User: What surface does this 75-residue minibinder cover on its target, an IclR family transcriptional regulator from Sphingomonadaceae?
The target is: MDGGSKTIERIEHILHALEGGSNEGLSAAEVAAATGFDKATAYRALISLSRIGILDRDQQTRKFRLGIYLFNLGAVVARRFSVLAHARQEMMAIARETGDTVFLSVRNKYDSVCIDCATGAYPIKAQTLTVGEAVPLGVSAGGVAMLATMPDDEVRHAIQFNAVEIGSFRSVRPEQVYEHVELARRDGYAHYAGHVVAGMGAVARAIRDSSGKGVAVISVTALLDRLNAQRVRFIDELLKTAVTEIERRALLLGNRLESLTGA
The starting binder is: MFEELLEELREAVEKFKEGRFEEFLEAYREVLRRALEKYPELSDKFIRGILRSELYKFLEDYWAEERRVRRARGR

This is the structural model for those sequences.
Amino acid sequence: MDGGSKTIERIEHILHALEGGSNEGLSAAEVAAATGFDKATAYRALISLSRIGILDRDQQTRKFRLGIYLFNLGAVVARRFSVLAHARQEMMAIARETGDTVFLSVRNKYDSVCIDCATGAYPIKAQTLTVGEAVPLGVSAGGVAMLATMPDDEVRHAIQFNAVEIGSFRSVRPEQVYEHVELARRDGYAHYAGHVVAGMGAVARAIRDSSGKGVAVISVTALLDRLNAQRVRFIDELLKTAVTEIERRALLLGNRLESLTGA
Amino acid sequence: MFEELLEELREAVEKFKEGRFEEFLEAYREVLRRALEKYPELSDKFIRGILRSELYKFLEDYWAEERRVRRARGR
Repeated sequence: MDGGSKTIERIEHILHALEGGSNEGLSAAEVAAATGFDKATAYRALISLSRIGILDRDQQTRKFRLGIYLFNLGAVVARRFSVLAHARQEMMAIARETGDTVFLSVRNKYDSVCIDCATGAYPIKAQTLTVGEAVPLGVSAGGVAMLATMPDDEVRHAIQFNAVEIGSFRSVRPEQVYEHVELARRDGYAHYAGHVVAGMGAVARAIRDSSGKGVAVISVTALLDRLNAQRVRFIDELLKTAVTEIERRALLLGNRLESLTGA
Repeated sequence: MFEELLEELREAVEKFKEGRFEEFLEAYREVLRRALEKYPELSDKFIRGILRSELYKFLEDYWAEERRVRRARGR
């Protein structure tokens, strides 16, 4: 086994453990238990990661947590989102017109990751995602819209990979996701009602690169009482306009939208 | 701690490779259930994240190999 590859796997597991831990972090013993490393090995890795800023150590509790340098790295990644020229402005326009919450997400492997949110004036906010949050493809309307732009084998791989999350998360069977993908291919948008959060629905359209593959998605989430068939069509017209404008500006500016994906 | 669970995950993936998708799902859900019960002090997110990361590696390797074999046959 390559010693460098083994070291990277150890770092991966430590980061996963700390991602799942509380804001207070984990002690070296807790990290060792979570990862299966002996305590001395875990401690050395934790100290090394702290010295370079990936982790931070609380002086009083001696616990390790994710460090502020990760925020700086995230900001560097976020600069890639500028290839979606004027996306923020389009999102804000939709939020203003509908009163509802608008999300922008990008694909990473078999997930969509929320990168931006715009809220409308309607008093009850459908804030179903936070920036940085990942949702398995097939669970949300946005993920279905993205899958609808992909070849059949890629759709199958995503649904098979996410089948447990799809089934256990929203009581939606993987077979039903294939049906929703076919509807989204036909209609150009995806619409989910009540599957993610009871009483909420969503309408979504993918933003496509030059090959026609969805690399991002704009979603509108609202209370189901606000999402009759007529309103869904109204929201989709707004989404279609926004997506068309974003894609047209990318072409005009020479932006490579395929650079957004982490796949 | 996870070595036993990861071996069970490998066994579940073998069912997938043999076209036994429903048996794979049942086995994977069982691995997840046992992991959550055995380590209640760890968050759901951490356990699911580790298992999903390993599952990704196994299935992507399998799908890459499937594509390679398909190309070698020339369709």

Advisor: It covers helices near the target's N-terminus, around H13 and A34, a loop bearing Y110, and a helical stretch around F161. All structures and binding outcomes here are computed predictions, with no assay behind them.

User: Taking that binder as the reference, does F16→L/R70→K weaken binding?

Advisor: No, predicted binding is stronger, and this mutant becomes the reference. L16, in the binder's first helix, rests against the target's Q160 as phenylalanine does, while K70 approaches the like-charged target R156. Neither explains the gain, though the binder's F21 and L25 now reach target P174.

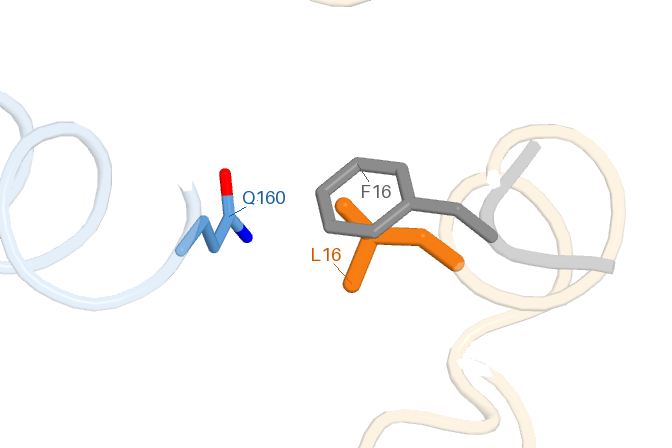
F16→L beside target Q160, with the old side chain gray, the new one orange and target residues blue. Here and below, any dashes link polar atoms that lie close in one sampled model; the text follows the consensus of the predictions, so the two can differ.

User: Is F24→Y/F46→Y a stronger binder?

Advisor: Yes, it is predicted to be stronger and is the new reference. In helix 2, Y24 turns a glancing contact into a hydrogen bond with the target's Q160 backbone. In helix 3, Y46 lies against target H16, A17 and T35 and hydrogen-bonds to H13. Each hydroxyl finds a partner, so either could contribute.

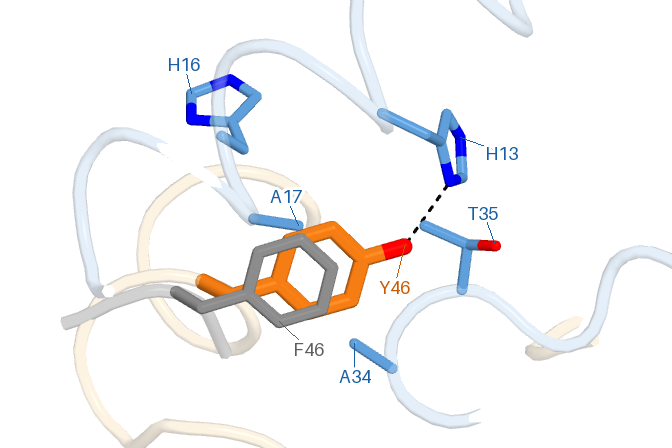
F46→Y with target H13, H16, A17, A34 and T35.

User: Any binding penalty from S53→N/W63→H?

Advisor: Yes, a large predicted penalty. Both sit in helix 3. N53 loses serine's hydrogen bond to target E12. The smaller H63 keeps target H157 and Q160 but gives up tryptophan's contacts with Y110 and F161. Either loss could matter.

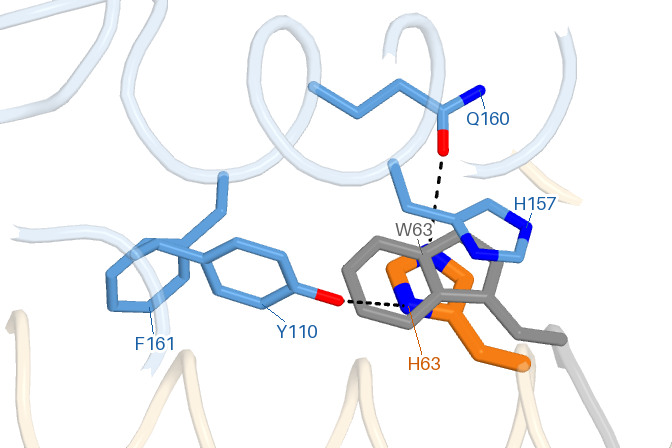
W63→H with target Y110, H157, Q160 and F161.

User: What does Y46→D/G49→E do to binding?

Advisor: Predicted binding holds steady, so the reference stays. D46 loses the ring's contacts and the bond to target H13, and E49 only grazes target H16, as glycine does. The contacts don't explain why this costs so little.

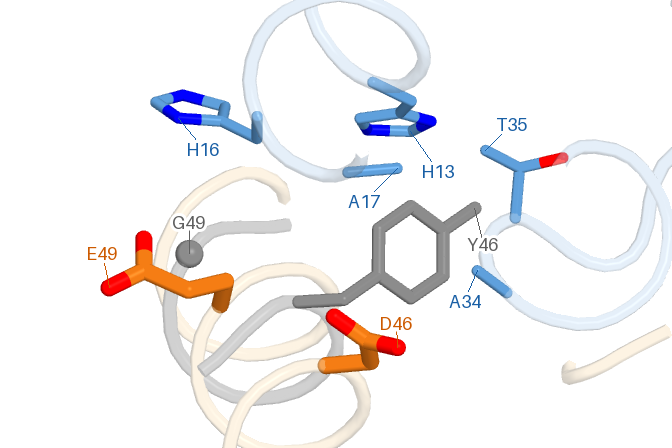
Y46→D/G49→E with target H13, H16, A17, A34 and T35.

User: Does L16→A/L59→V make the binder weaker?

Advisor: Yes, much weaker in the prediction. A16 no longer reaches target Q160, while V59, in helix 3, still touches target F161. Shortening both leucines may loosen the packing around this stretch.

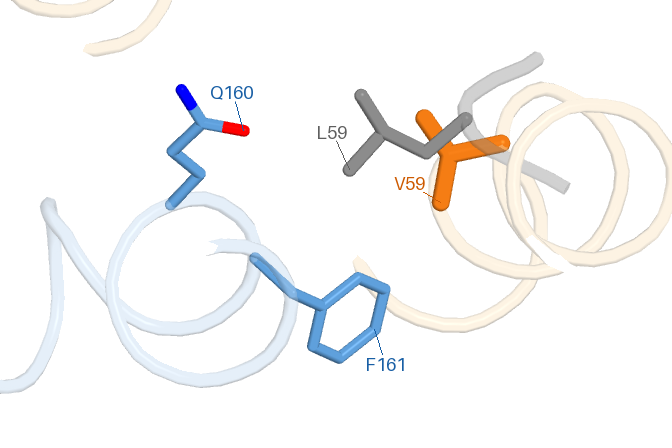
L59→V beside target Q160 and F161.

User: Does E41→L/W63→H bind more strongly?

Advisor: No, it is predicted to bind far more weakly. Position 41, in a binder loop, has no lasting target contact either way. H63 again loses target Y110 and F161. Two large drops sharing this substitution suggest that tryptophan's broad ring matters, though histidine never appears alone.

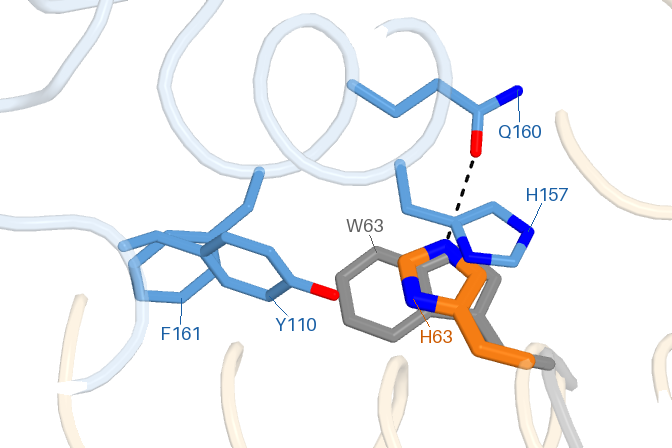
W63→H with target Y110, H157, Q160 and F161.

User: Is there a cost to Y56→W/Y62→F?

Advisor: None is predicted, and no bonus either, so the reference is unchanged. In helix 3, W56 keeps tyrosine's contacts with target Y110 and F161 and adds K109. Position 62 only brushes the target either way. Another large aromatic seems acceptable at 56.

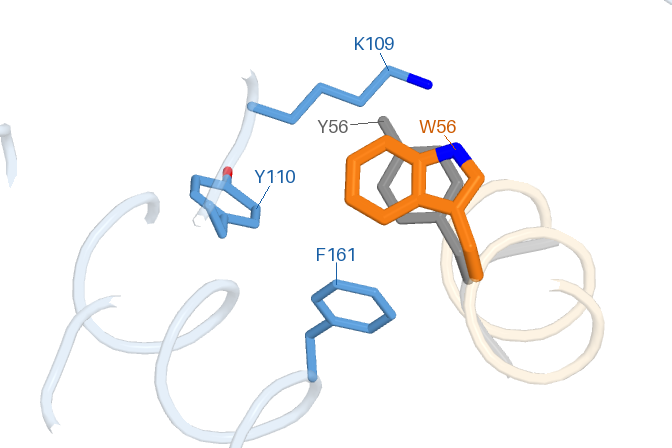
Y56→W with target K109, Y110 and F161.

User: How does L36→F/R68→E affect binding?

Advisor: It strengthens predicted binding, and the mutant becomes the reference. Neither position 36 in helix 2 nor 68 in helix 3 contacts the target steadily, before or after. The binder's L32 now meets target V164, so the effect may be indirect.

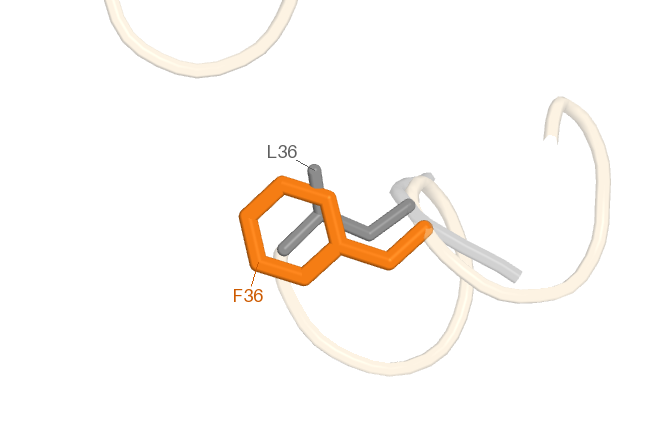
L36→F, with no target residue near enough to draw.

User: Is Y28→K/R52→Q a weaker binder?

Advisor: Yes, predicted binding falls sharply. R52, in helix 3, forms salt bridges with target D111 and E165 and a hydrogen bond with N162, all lost with neutral glutamine. K28, in helix 2, gains its own bridge to E165, and both new residues bond to the target's F161 backbone, but that apparently cannot compensate.

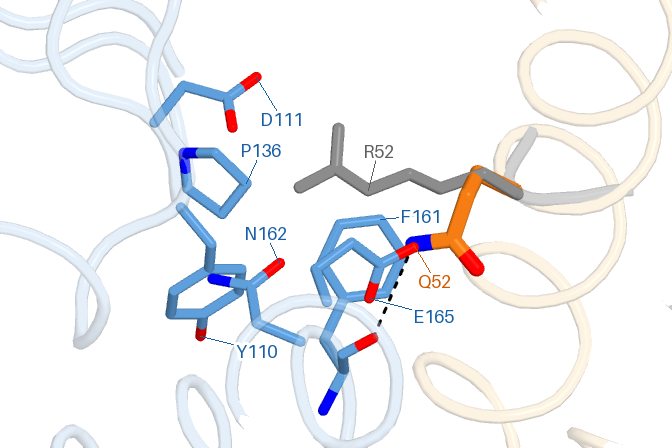
R52→Q with target D111, F161, N162 and E165.

User: Does I50→H/Y62→Q improve binding?

Advisor: No, it is modelled as weaker. I50, in helix 3, lies against target H13 and H16, whereas histidine hydrogen-bonds to H13 but leaves H16. Q62 remains marginal to the interface. Nonpolar coverage of both rings may be worth more than the new bond.

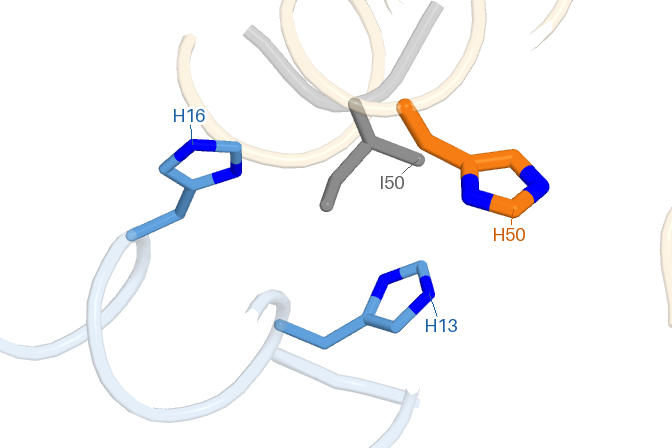
I50→H beside target H13 and H16.

User: Any penalty from Y24→D/K57→M?

Advisor: Yes, a large predicted one, and the mutant cannot be placed on the target with confidence. Its contacts are therefore unknown, but it removes the tyrosine bonded to target Q160 and the helix 3 lysine paired with target E12.

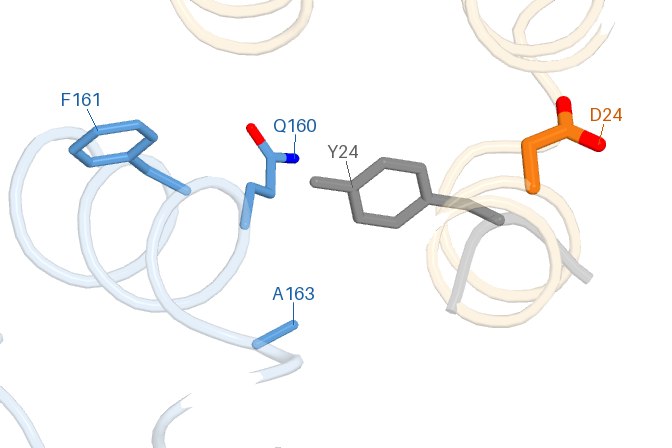
Y24→D laid onto the reference's pose, with target Q160, F161 and A163.

User: What happens to binding with S53→P/L59→M?

Advisor: It weakens greatly in the prediction. P53 loses the hydrogen bond to target E12, and proline tends to disrupt helices. M59 keeps target F161 and adds Q160, so proline is the likelier cause, though the pair cannot be separated.

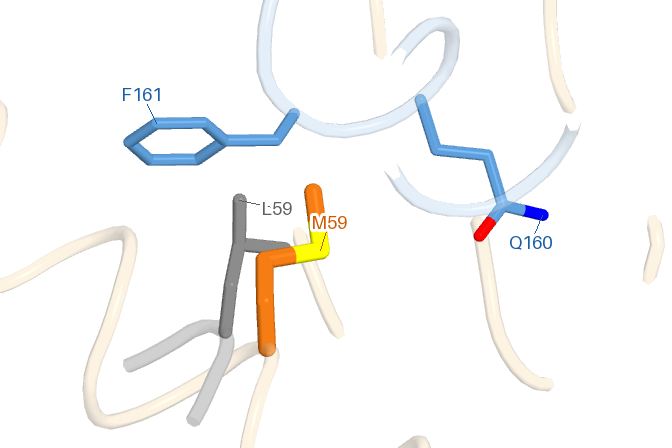
L59→M beside target Q160 and F161.

User: Does K45→A/Y56→T weaken the binder?

Advisor: Yes, predicted binding is far weaker. A45, in helix 3, loses lysine's salt bridge to target E19. The short T56 loses target Y110 and scarcely reaches F161, probably leaving a gap beside those rings.

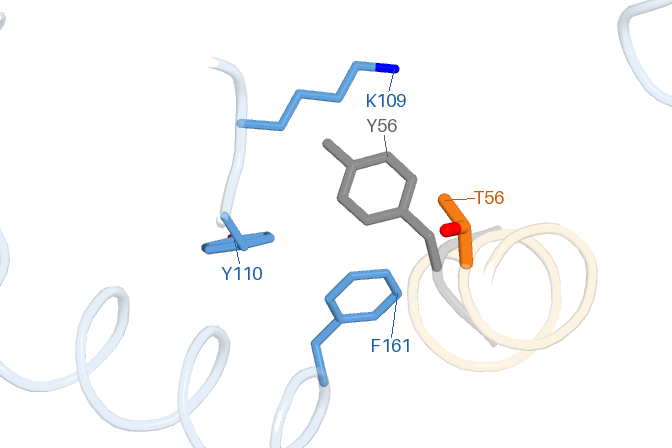
Y56→T with target K109, Y110 and F161.

User: Is L25→F/Y56→K stronger?

Advisor: No, it is expected to be weaker. F25, in helix 2, keeps target A163, V164 and P174 and adds G167 and R173. K56, however, loses target Y110 and brings a positive charge near target K109, which may outweigh the wider contact.

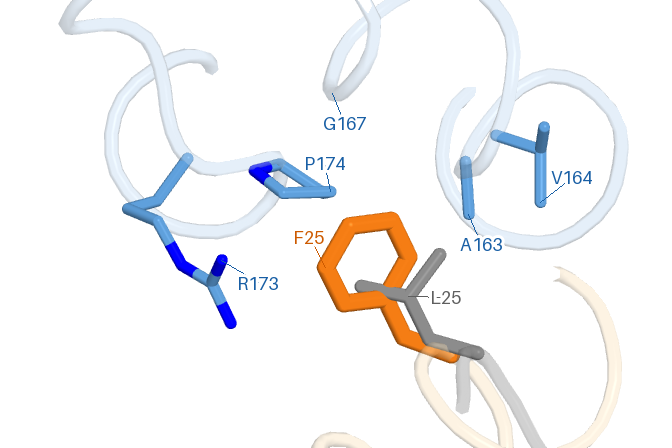
L25→F with target A163, V164, G167, R173 and P174.

User: Does Y24→W/Y28→W carry a penalty?

Advisor: Yes, the prediction shows a penalty. W24 keeps the bond to the target's Q160 backbone but no longer nestles against that residue, while W28 still touches target V164. The bulkier rings may fit less well.

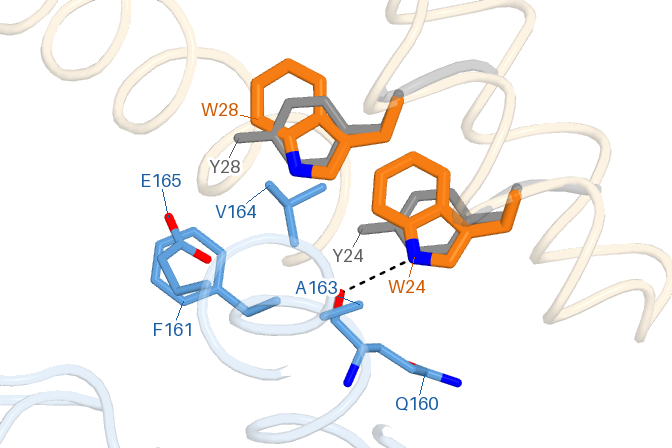
Y24→W/Y28→W with target Q160, F161, A163, V164 and E165.

User: What does I50→M/Y56→F do?

Advisor: It weakens predicted binding. M50 still meets target H13 and H16, and F56 keeps target Y110 and F161 while adding K109. The contacts offer no explanation, though methionine's flexibility or the missing hydroxyl might matter.

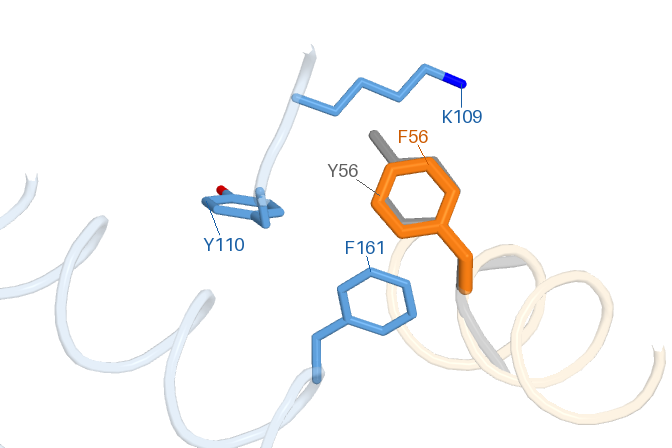
Y56→F with target K109, Y110 and F161.

User: Does Y28→I/G49→S make binding weaker?

Advisor: Yes, it is computed to be weaker. I28 still touches target V164, and S49 now rests against target H16, so no lost contact accounts for it. Every mutant replacing Y28 fares worse, though each has a second substitution.

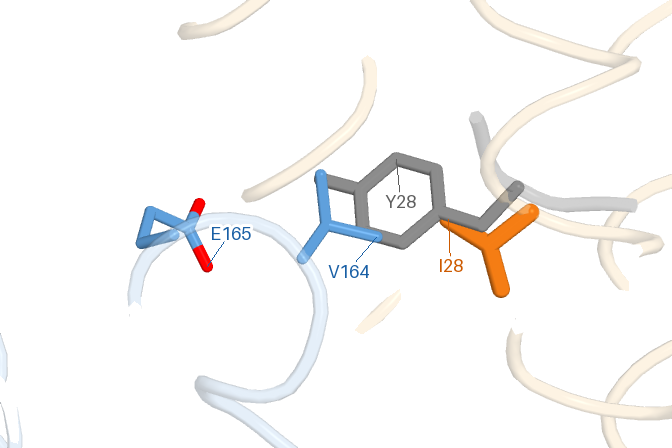
Y28→I beside target V164 and E165.

User: Which design is best overall, and what does this target want?

Advisor: The best carries F16→L/F24→Y/L36→F/F46→Y/R68→E/R70→K and is predicted to bind far better than the start, with a confidently modelled interface.
Its sequence is: MFEELLEELREAVEKLKEGRFEEYLEAYREVLRRAFEKYPELSDKYIRGILRSELYKFLEDYWAEEREVKRARGR

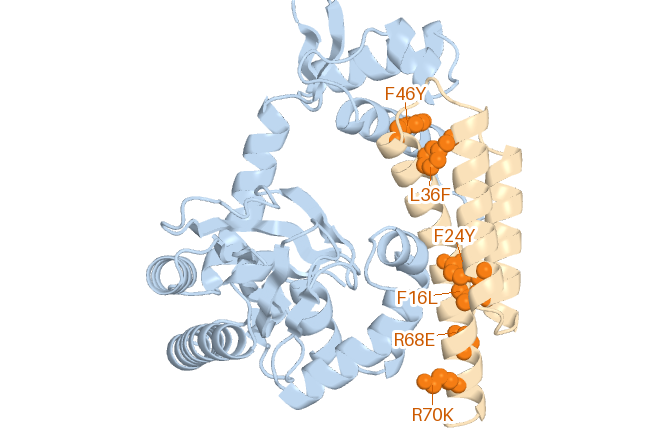
The final complex, target pale blue and binder pale orange, with side chains that differ from the start as orange spheres.

Because substitutions come in pairs, preferences at single positions are inferences. The predictions favor large aromatics against the target's Y110 and F161: tryptophan at binder position 63 and tyrosine or tryptophan at 56, with leucine at 59 alongside. Along target Q160 to V164, they favor the binder's L16, Y24 and Y28.

They also favor keeping R52 between the target's acidic D111 and E165, S53 and K57 facing target E12, and I50 over target H13 and H16. Binder position 46 appears more forgiving than its contacts suggest. The changes to avoid are smaller side chains at 56 and 63, loss of charge at 52, a positive charge near target K109, and proline within helix 3.